Side-chain substitutions in a minibinder directed at a MarR family regulator

The target was a transcriptional regulator of the MarR family, with the sequence: MPTTDPAAEPAAYWTGVAYQALIAFTRAHLAEQGITQPQFWLLRNLSPADLSPDGAPMTVPELRAAMATYLRAEDDLDAESEALVAKGQLSRDEAGGLTITEAGERARVAVKATTPRLRERIHEGVDDADYVAALGVLRRMIRNVS

The starting design was a minibinder of 72 residues: SEEDLKLFVEFLDVVGFEAGSHDMAGNKEALNDFLDLMDEAFEVYEKGKFDKEAKEYFEEKLLEFMRKHFHH

The site was largely helical. The binder's first helix lay along target residues Asp128 to Leu135 and reached Arg119, Phe40 and Arg44. Its second helix met the target's Arg139, Ile142 and Arg143, and its third touched a target loop at Pro53. None of these binders was made or assayed, and all structures and binding effects were computed. Each step altered the best design so far, called the template.

Owing to the first swap, phenylalanine in place of Leu5, the complex was predicted to be neither stronger nor weaker. The ring, early in the first helix, kept leucine's contacts with the target's Asp128 and Ala129 and added Val132. The wider reach brought no evident benefit, and the template was retained.

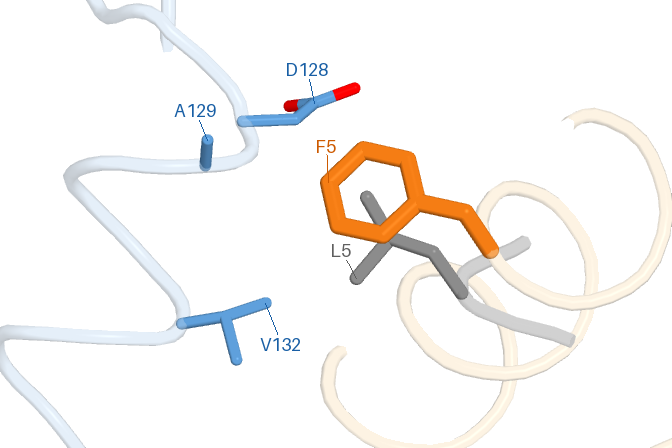
Phenylalanine in place of Leu5 beside target Asp128, Ala129 and Val132, with the old side chain gray, the new one orange and target residues blue. Here and below, any dashes link polar atoms that lie close in one sampled model; the description keeps to bonds found in a majority of the models.

What isoleucine in place of Val9 did to predicted binding was essentially nothing. Valine rested against the target's Asp128 and Tyr131, and the slightly larger isoleucine extended this patch to Val132. Valine was kept.

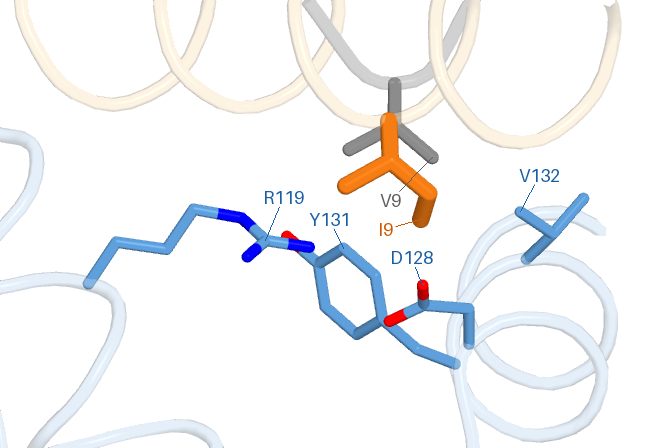
Isoleucine in place of Val9, with target Asp128, Tyr131 and Val132.

With leucine in place of Glu18, modelled binding was unaffected. The glutamate, late in the first helix, had formed a salt bridge with the target's Arg44 while lying near its like-charged Asp50. Leucine, which was not adopted, made only a backbone hydrogen bond to that arginine, so the lost attraction and the relieved repulsion may have cancelled.

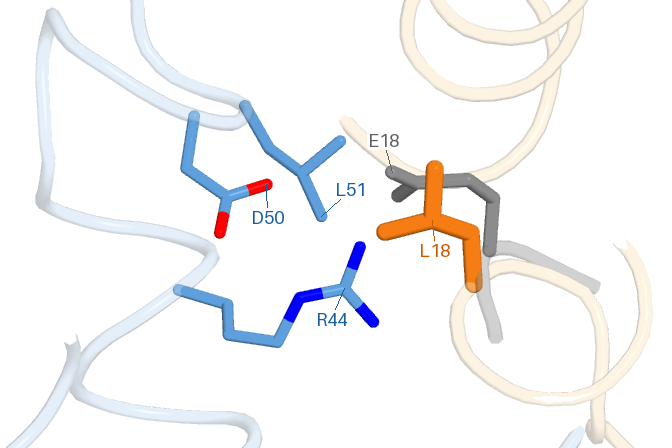
Leucine in place of Glu18, with target Arg44, Asp50 and Leu51.

Compared with the template, the binder carrying leucine in place of Phe8 showed no change in predicted affinity. Both side chains leaned on the target's Val132, suggesting that this contact did not require an aromatic ring. The template stood.

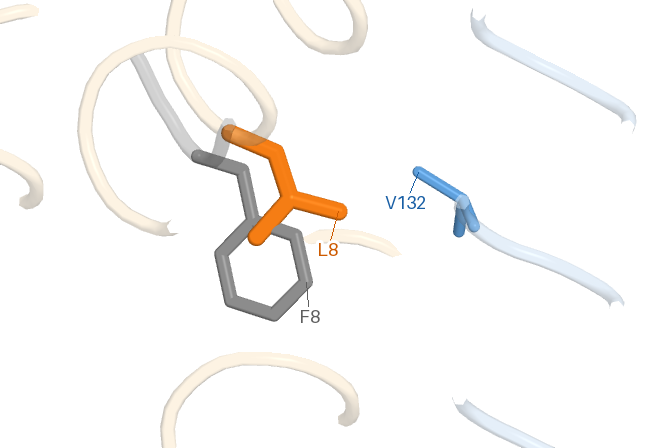
Leucine in place of Phe8, with target Val132.

The finding for serine in place of Leu5, together with leucine in place of Val9, was that computed binding held steady. Serine gave up the contacts with the target's Asp128 and Ala129, while the new leucine kept valine's partners and added the target's Arg119. Either both swaps mattered little or they offset each other, and neither was kept.

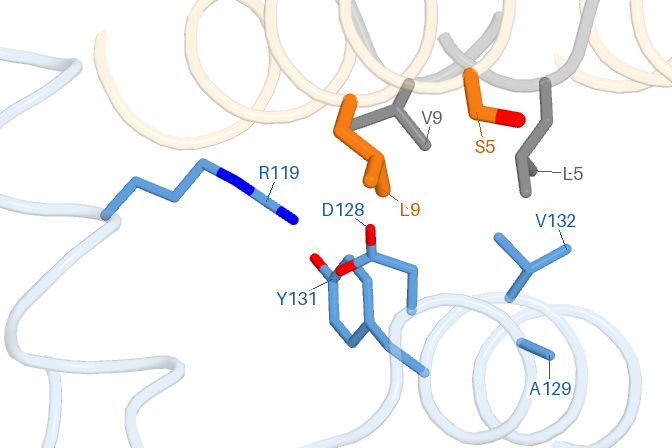
Serine in place of Leu5 and leucine in place of Val9, with target Arg119, Asp128, Ala129 and Tyr131.

In silico, the affinity of the variant with leucine in place of Gly16 was on par with the template's. Although it belonged to the first helix, this position made no lasting contact with the target in either form, and glycine stayed.

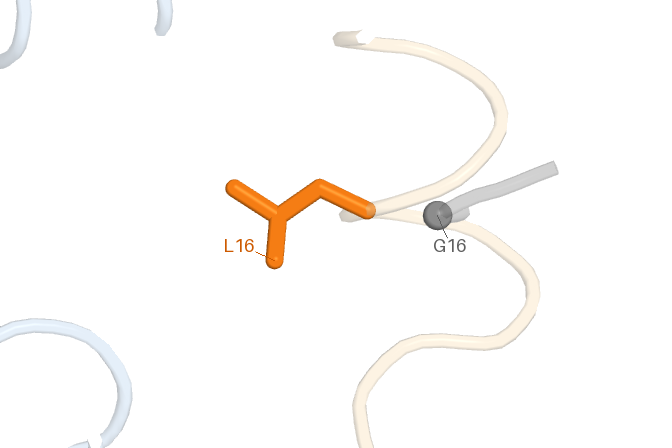
Leucine in place of Gly16, with no target residue near enough to be drawn.

With glutamate in place of Asp36, the modelled complex stayed about as stable as before. On the second helix, the aspartate had formed a salt bridge with the target's Arg143, which the longer glutamate only grazed. That bridge therefore seemed dispensable, although aspartate remained in the template.

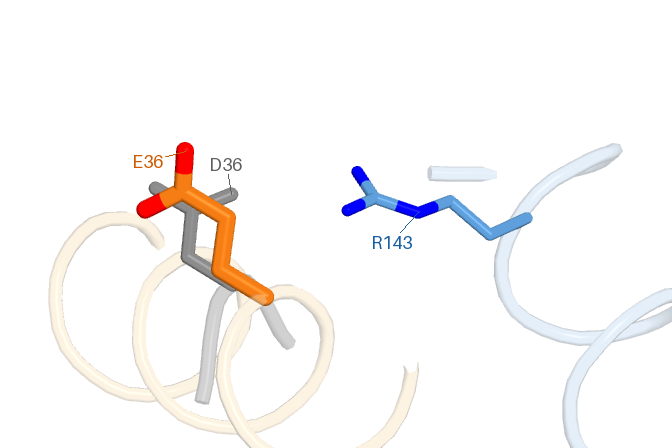
Glutamate in place of Asp36, with target Arg143.

The effect of aspartate in place of Val9 was to reduce predicted binding. The carboxylate gained a salt bridge with the target's Arg119, but lost valine's contact with target Tyr131 and sat close to target Asp128. Repulsion and poorer nonpolar packing probably outweighed the new ion pair, and the swap was dropped.

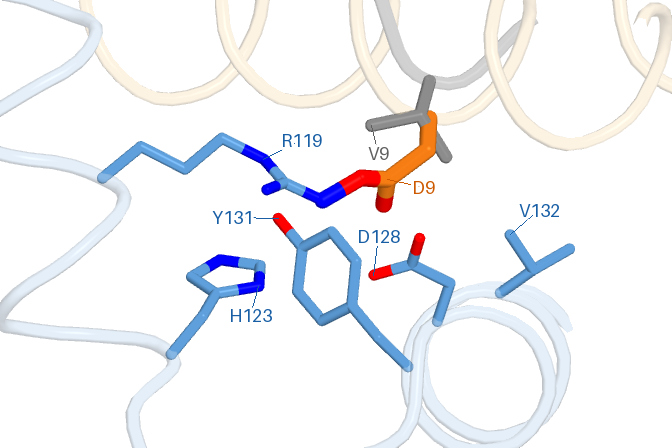
Aspartate in place of Val9, with target Arg119, Asp128 and Tyr131.

Under the swap of glutamate in place of Asp23, binding was predicted to be unaffected. In the loop after the first helix, aspartate had brushed the target's Thr69, whereas glutamate lay against its Tyr70. This apparently even trade was not carried forward.

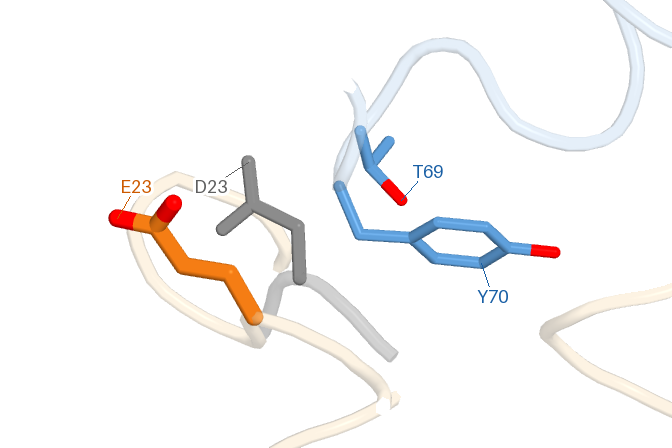
Glutamate in place of Asp23, with target Thr69 and Tyr70 and the old binder laid onto the new pose.

Relative to the template, the binder with phenylalanine in place of Met66 showed no change in computed affinity. From the third helix, the ring skimmed the target's Leu51 as lightly as methionine had. The added bulk found no closer fit and was not retained.

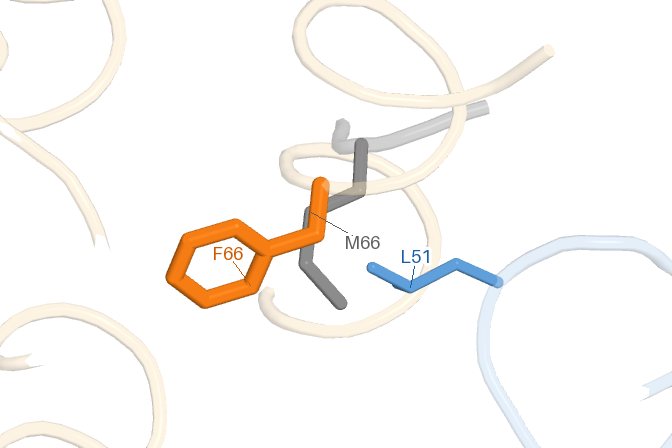
Phenylalanine in place of Met66, with target Leu51.

For phenylalanine in place of Leu12 combined with glutamate in place of Leu35, the prediction was that binding held steady. Position 12 touched the target's Leu135 either way. Glutamate formed a salt bridge with the target's Arg143, but both it and the binder's Leu31 lost touch with target Ile142. Charge pairing may have compensated for lost packing, and the template was unchanged.

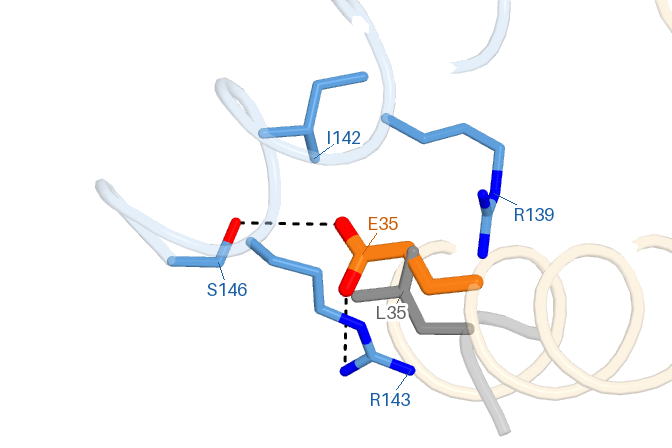
Glutamate in place of Leu35, with target Arg139, Ile142 and Arg143.

In silico, affinity declined with tyrosine in place of Val9 and glutamate in place of Gly20. Tyrosine kept valine's partners and hydrogen-bonded to the target's Arg119 and His123. Glutamate made marginal contact with the target's Thr26, where glycine had made no steady contact. The pair was rejected, and this step alone could not apportion the loss.

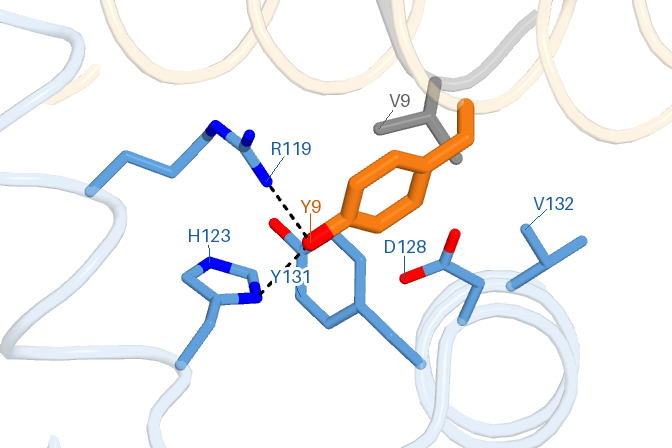
Tyrosine in place of Val9 in the double variant, with target Arg119, His123, Asp128 and Tyr131.

Owing to tyrosine in place of Val9 alone, the modelled complex weakened. The hydrogen bonds to the target's Arg119 and His123 formed again, so tyrosine sufficed for a loss in spite of them. Since isoleucine and leucine had been tolerated and aspartate had not, the position appeared to suit a modest aliphatic side chain. Valine stayed.

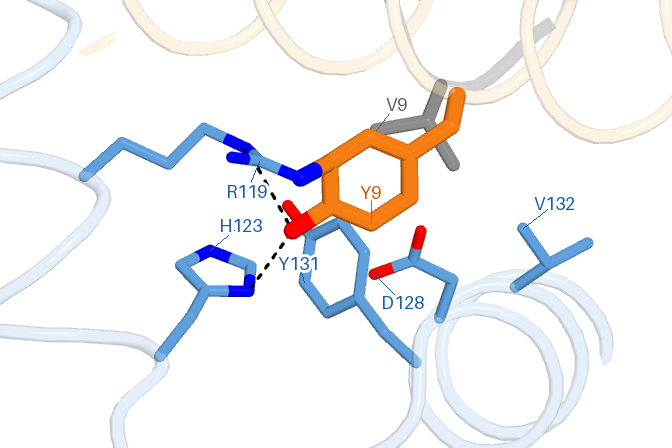
Tyrosine alone in place of Val9, with target Arg119, His123, Asp128 and Tyr131.

What aspartate in place of Glu18 did to predicted binding was to improve it. The shorter acid kept the salt bridge with the target's Arg44, added a backbone hydrogen bond to it, paired with target Lys112 and no longer lay near target Asp50. The binder's Phe17 also reached the target's Leu118. Leucine had removed the repulsion too, but aspartate did so while keeping a useful charge, which plausibly explained the difference. This variant became the template.

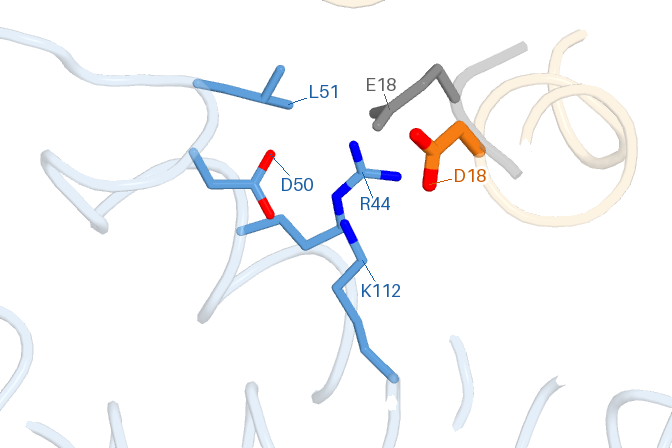
Aspartate in place of Glu18, with target Arg44, Asp50 and Lys112.

With proline in place of Ser21 and methionine in place of His22, computed binding was better. In this binder loop, serine had rested on the target's Tyr70, whereas proline met its Trp41. Methionine preserved histidine's contact with that tryptophan, and the binder's Asp18 settled against target Arg44. Nonpolar side chains suit an indole ring, and proline may have stiffened the loop, but neither swap was tried alone. Both entered the template.

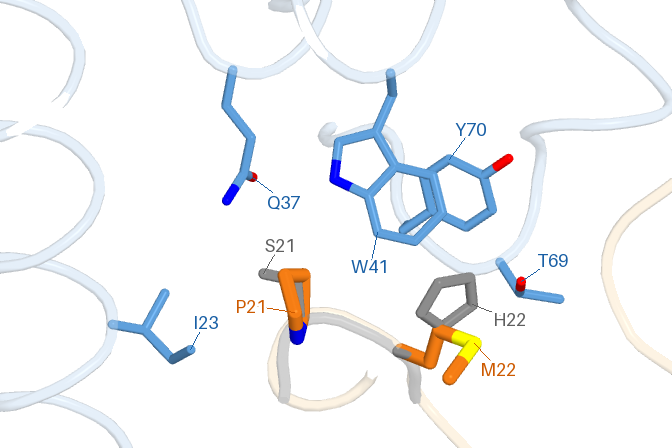
Proline in place of Ser21 and methionine in place of His22, with target Trp41 and Tyr70.

In comparison to that template, the binder carrying tryptophan in place of Asp13 showed a gain in predicted affinity. From the middle of the first helix, aspartate had engaged only the target's Arg119, through packing and a salt bridge. Tryptophan spread across the target's Leu118, Arg119, Ile122, His123 and Tyr131 and hydrogen-bonded to the histidine. Filling this largely nonpolar patch was probably worth more than the ion pair, and the swap was carried forward.

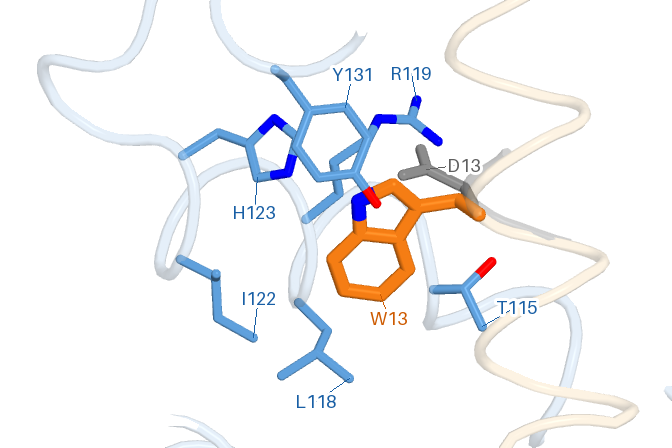
Tryptophan in place of Asp13, with target Leu118, Arg119, Ile122, His123 and Tyr131.

The result for methionine in place of Leu35 was that modelled binding held steady. Methionine retained the target's Ile142 and Arg143 and added Arg139, while the binder's Leu12 lost target Val132 and its Met22 lost target Trp41. With no net advantage, leucine was kept.

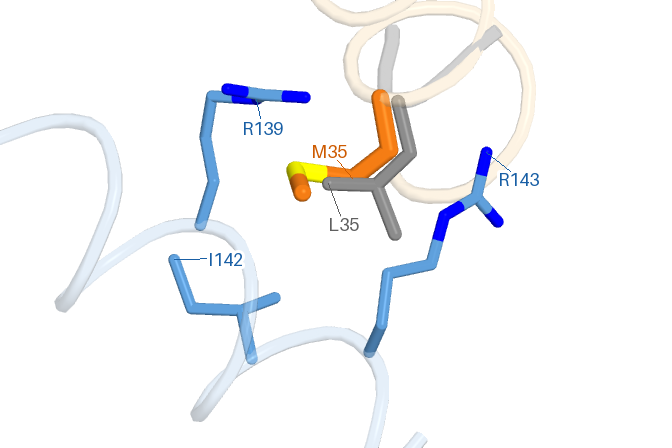
Methionine in place of Leu35, with target Arg139, Ile142 and Arg143.

With methionine in place of Phe17 and valine in place of Ala30, computed affinity declined relative to the template. The ring had touched the target's Phe40, Thr115 and Leu118, of which methionine kept only Thr115. The binder's Trp13 also lost its hydrogen bond to target His123 and its contact with target Tyr131. Position 30, on the second helix, had no steady target partner in either form, so loss of the ring was the likelier cause, though it was not isolated. Both swaps were discarded.

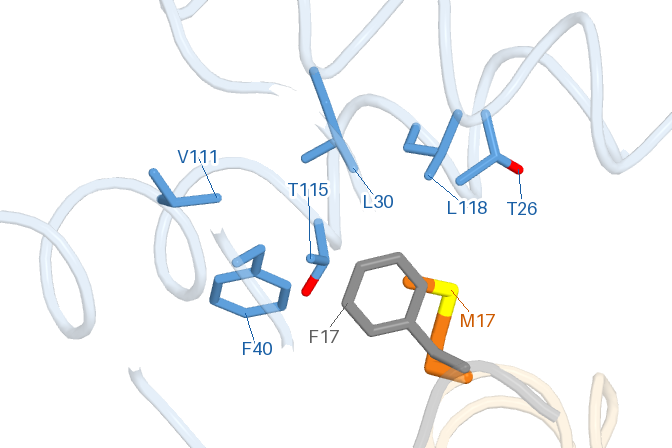
Methionine in place of Phe17, with target Phe40, Thr115 and Leu118.

Owing to tyrosine in place of Phe42 together with methionine in place of Arg67, the complex was predicted to weaken. On the second helix, tyrosine gained hydrogen bonds to the target backbone at Val132 and Gly136 but left Leu135. On the third, arginine had hydrogen-bonded to the target backbone at Pro48 and Asp50 and lain against Leu51 and Pro53, all of which methionine relinquished. The binder's Asp18 also switched its salt bridge from target Lys112 to Arg44. Losing the arginine's hold was a plausible cause, but the swaps were not separated, and neither was kept.

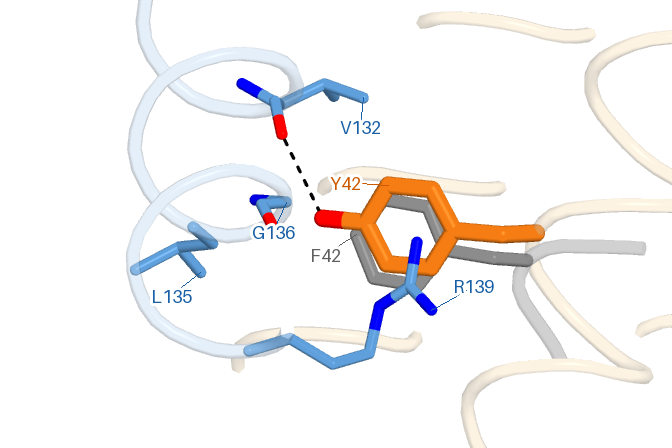
Tyrosine in place of Phe42, with target Val132, Leu135, Gly136 and Arg139.

The best design thus carried Trp13, Asp18, Pro21 and Met22. It was predicted to bind far better than the starting design, and its interface was modelled with confidence. Its sequence was: SEEDLKLFVEFLWVVGFDAGPMDMAGNKEALNDFLDLMDEAFEVYEKGKFDKEAKEYFEEKLLEFMRKHFHH

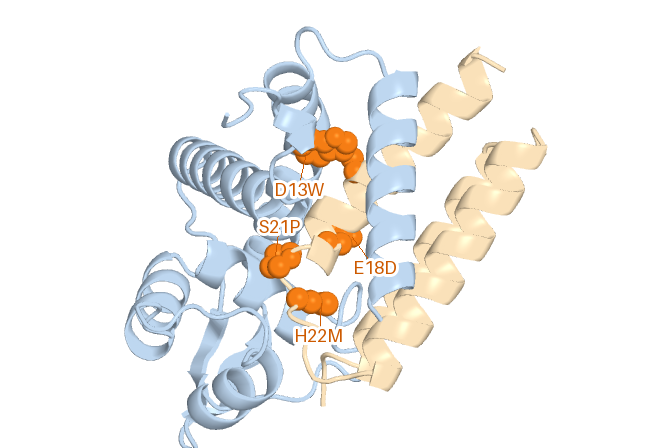
The final complex, with the target pale blue, the binder pale orange and the side chains that differ from the start as orange spheres.

Overall, the predictions favored a first helix with a nonpolar face toward the target: tryptophan at binder position 13 against target Leu118, Ile122, His123 and Tyr131, a modest aliphatic residue at 9, and probably an aromatic ring at 17 against target Phe40. They also favored a short acid at binder position 18, near target Arg44 and Lys112, and the pair of proline and methionine at 21 and 22 against target Trp41. The second helix contributed nonpolar contacts through Leu31, Leu35 and Phe42, with acids facing the target's Arg139 and Arg143, while the binder's Arg67 held the backbone of a target loop. The predictions argued against aspartate or tyrosine at position 9, despite their new polar bonds, and against the paired swaps that removed Phe17, or Phe42 and Arg67. Extra bulk at binder positions 5, 16 and 66 offered no expected gain.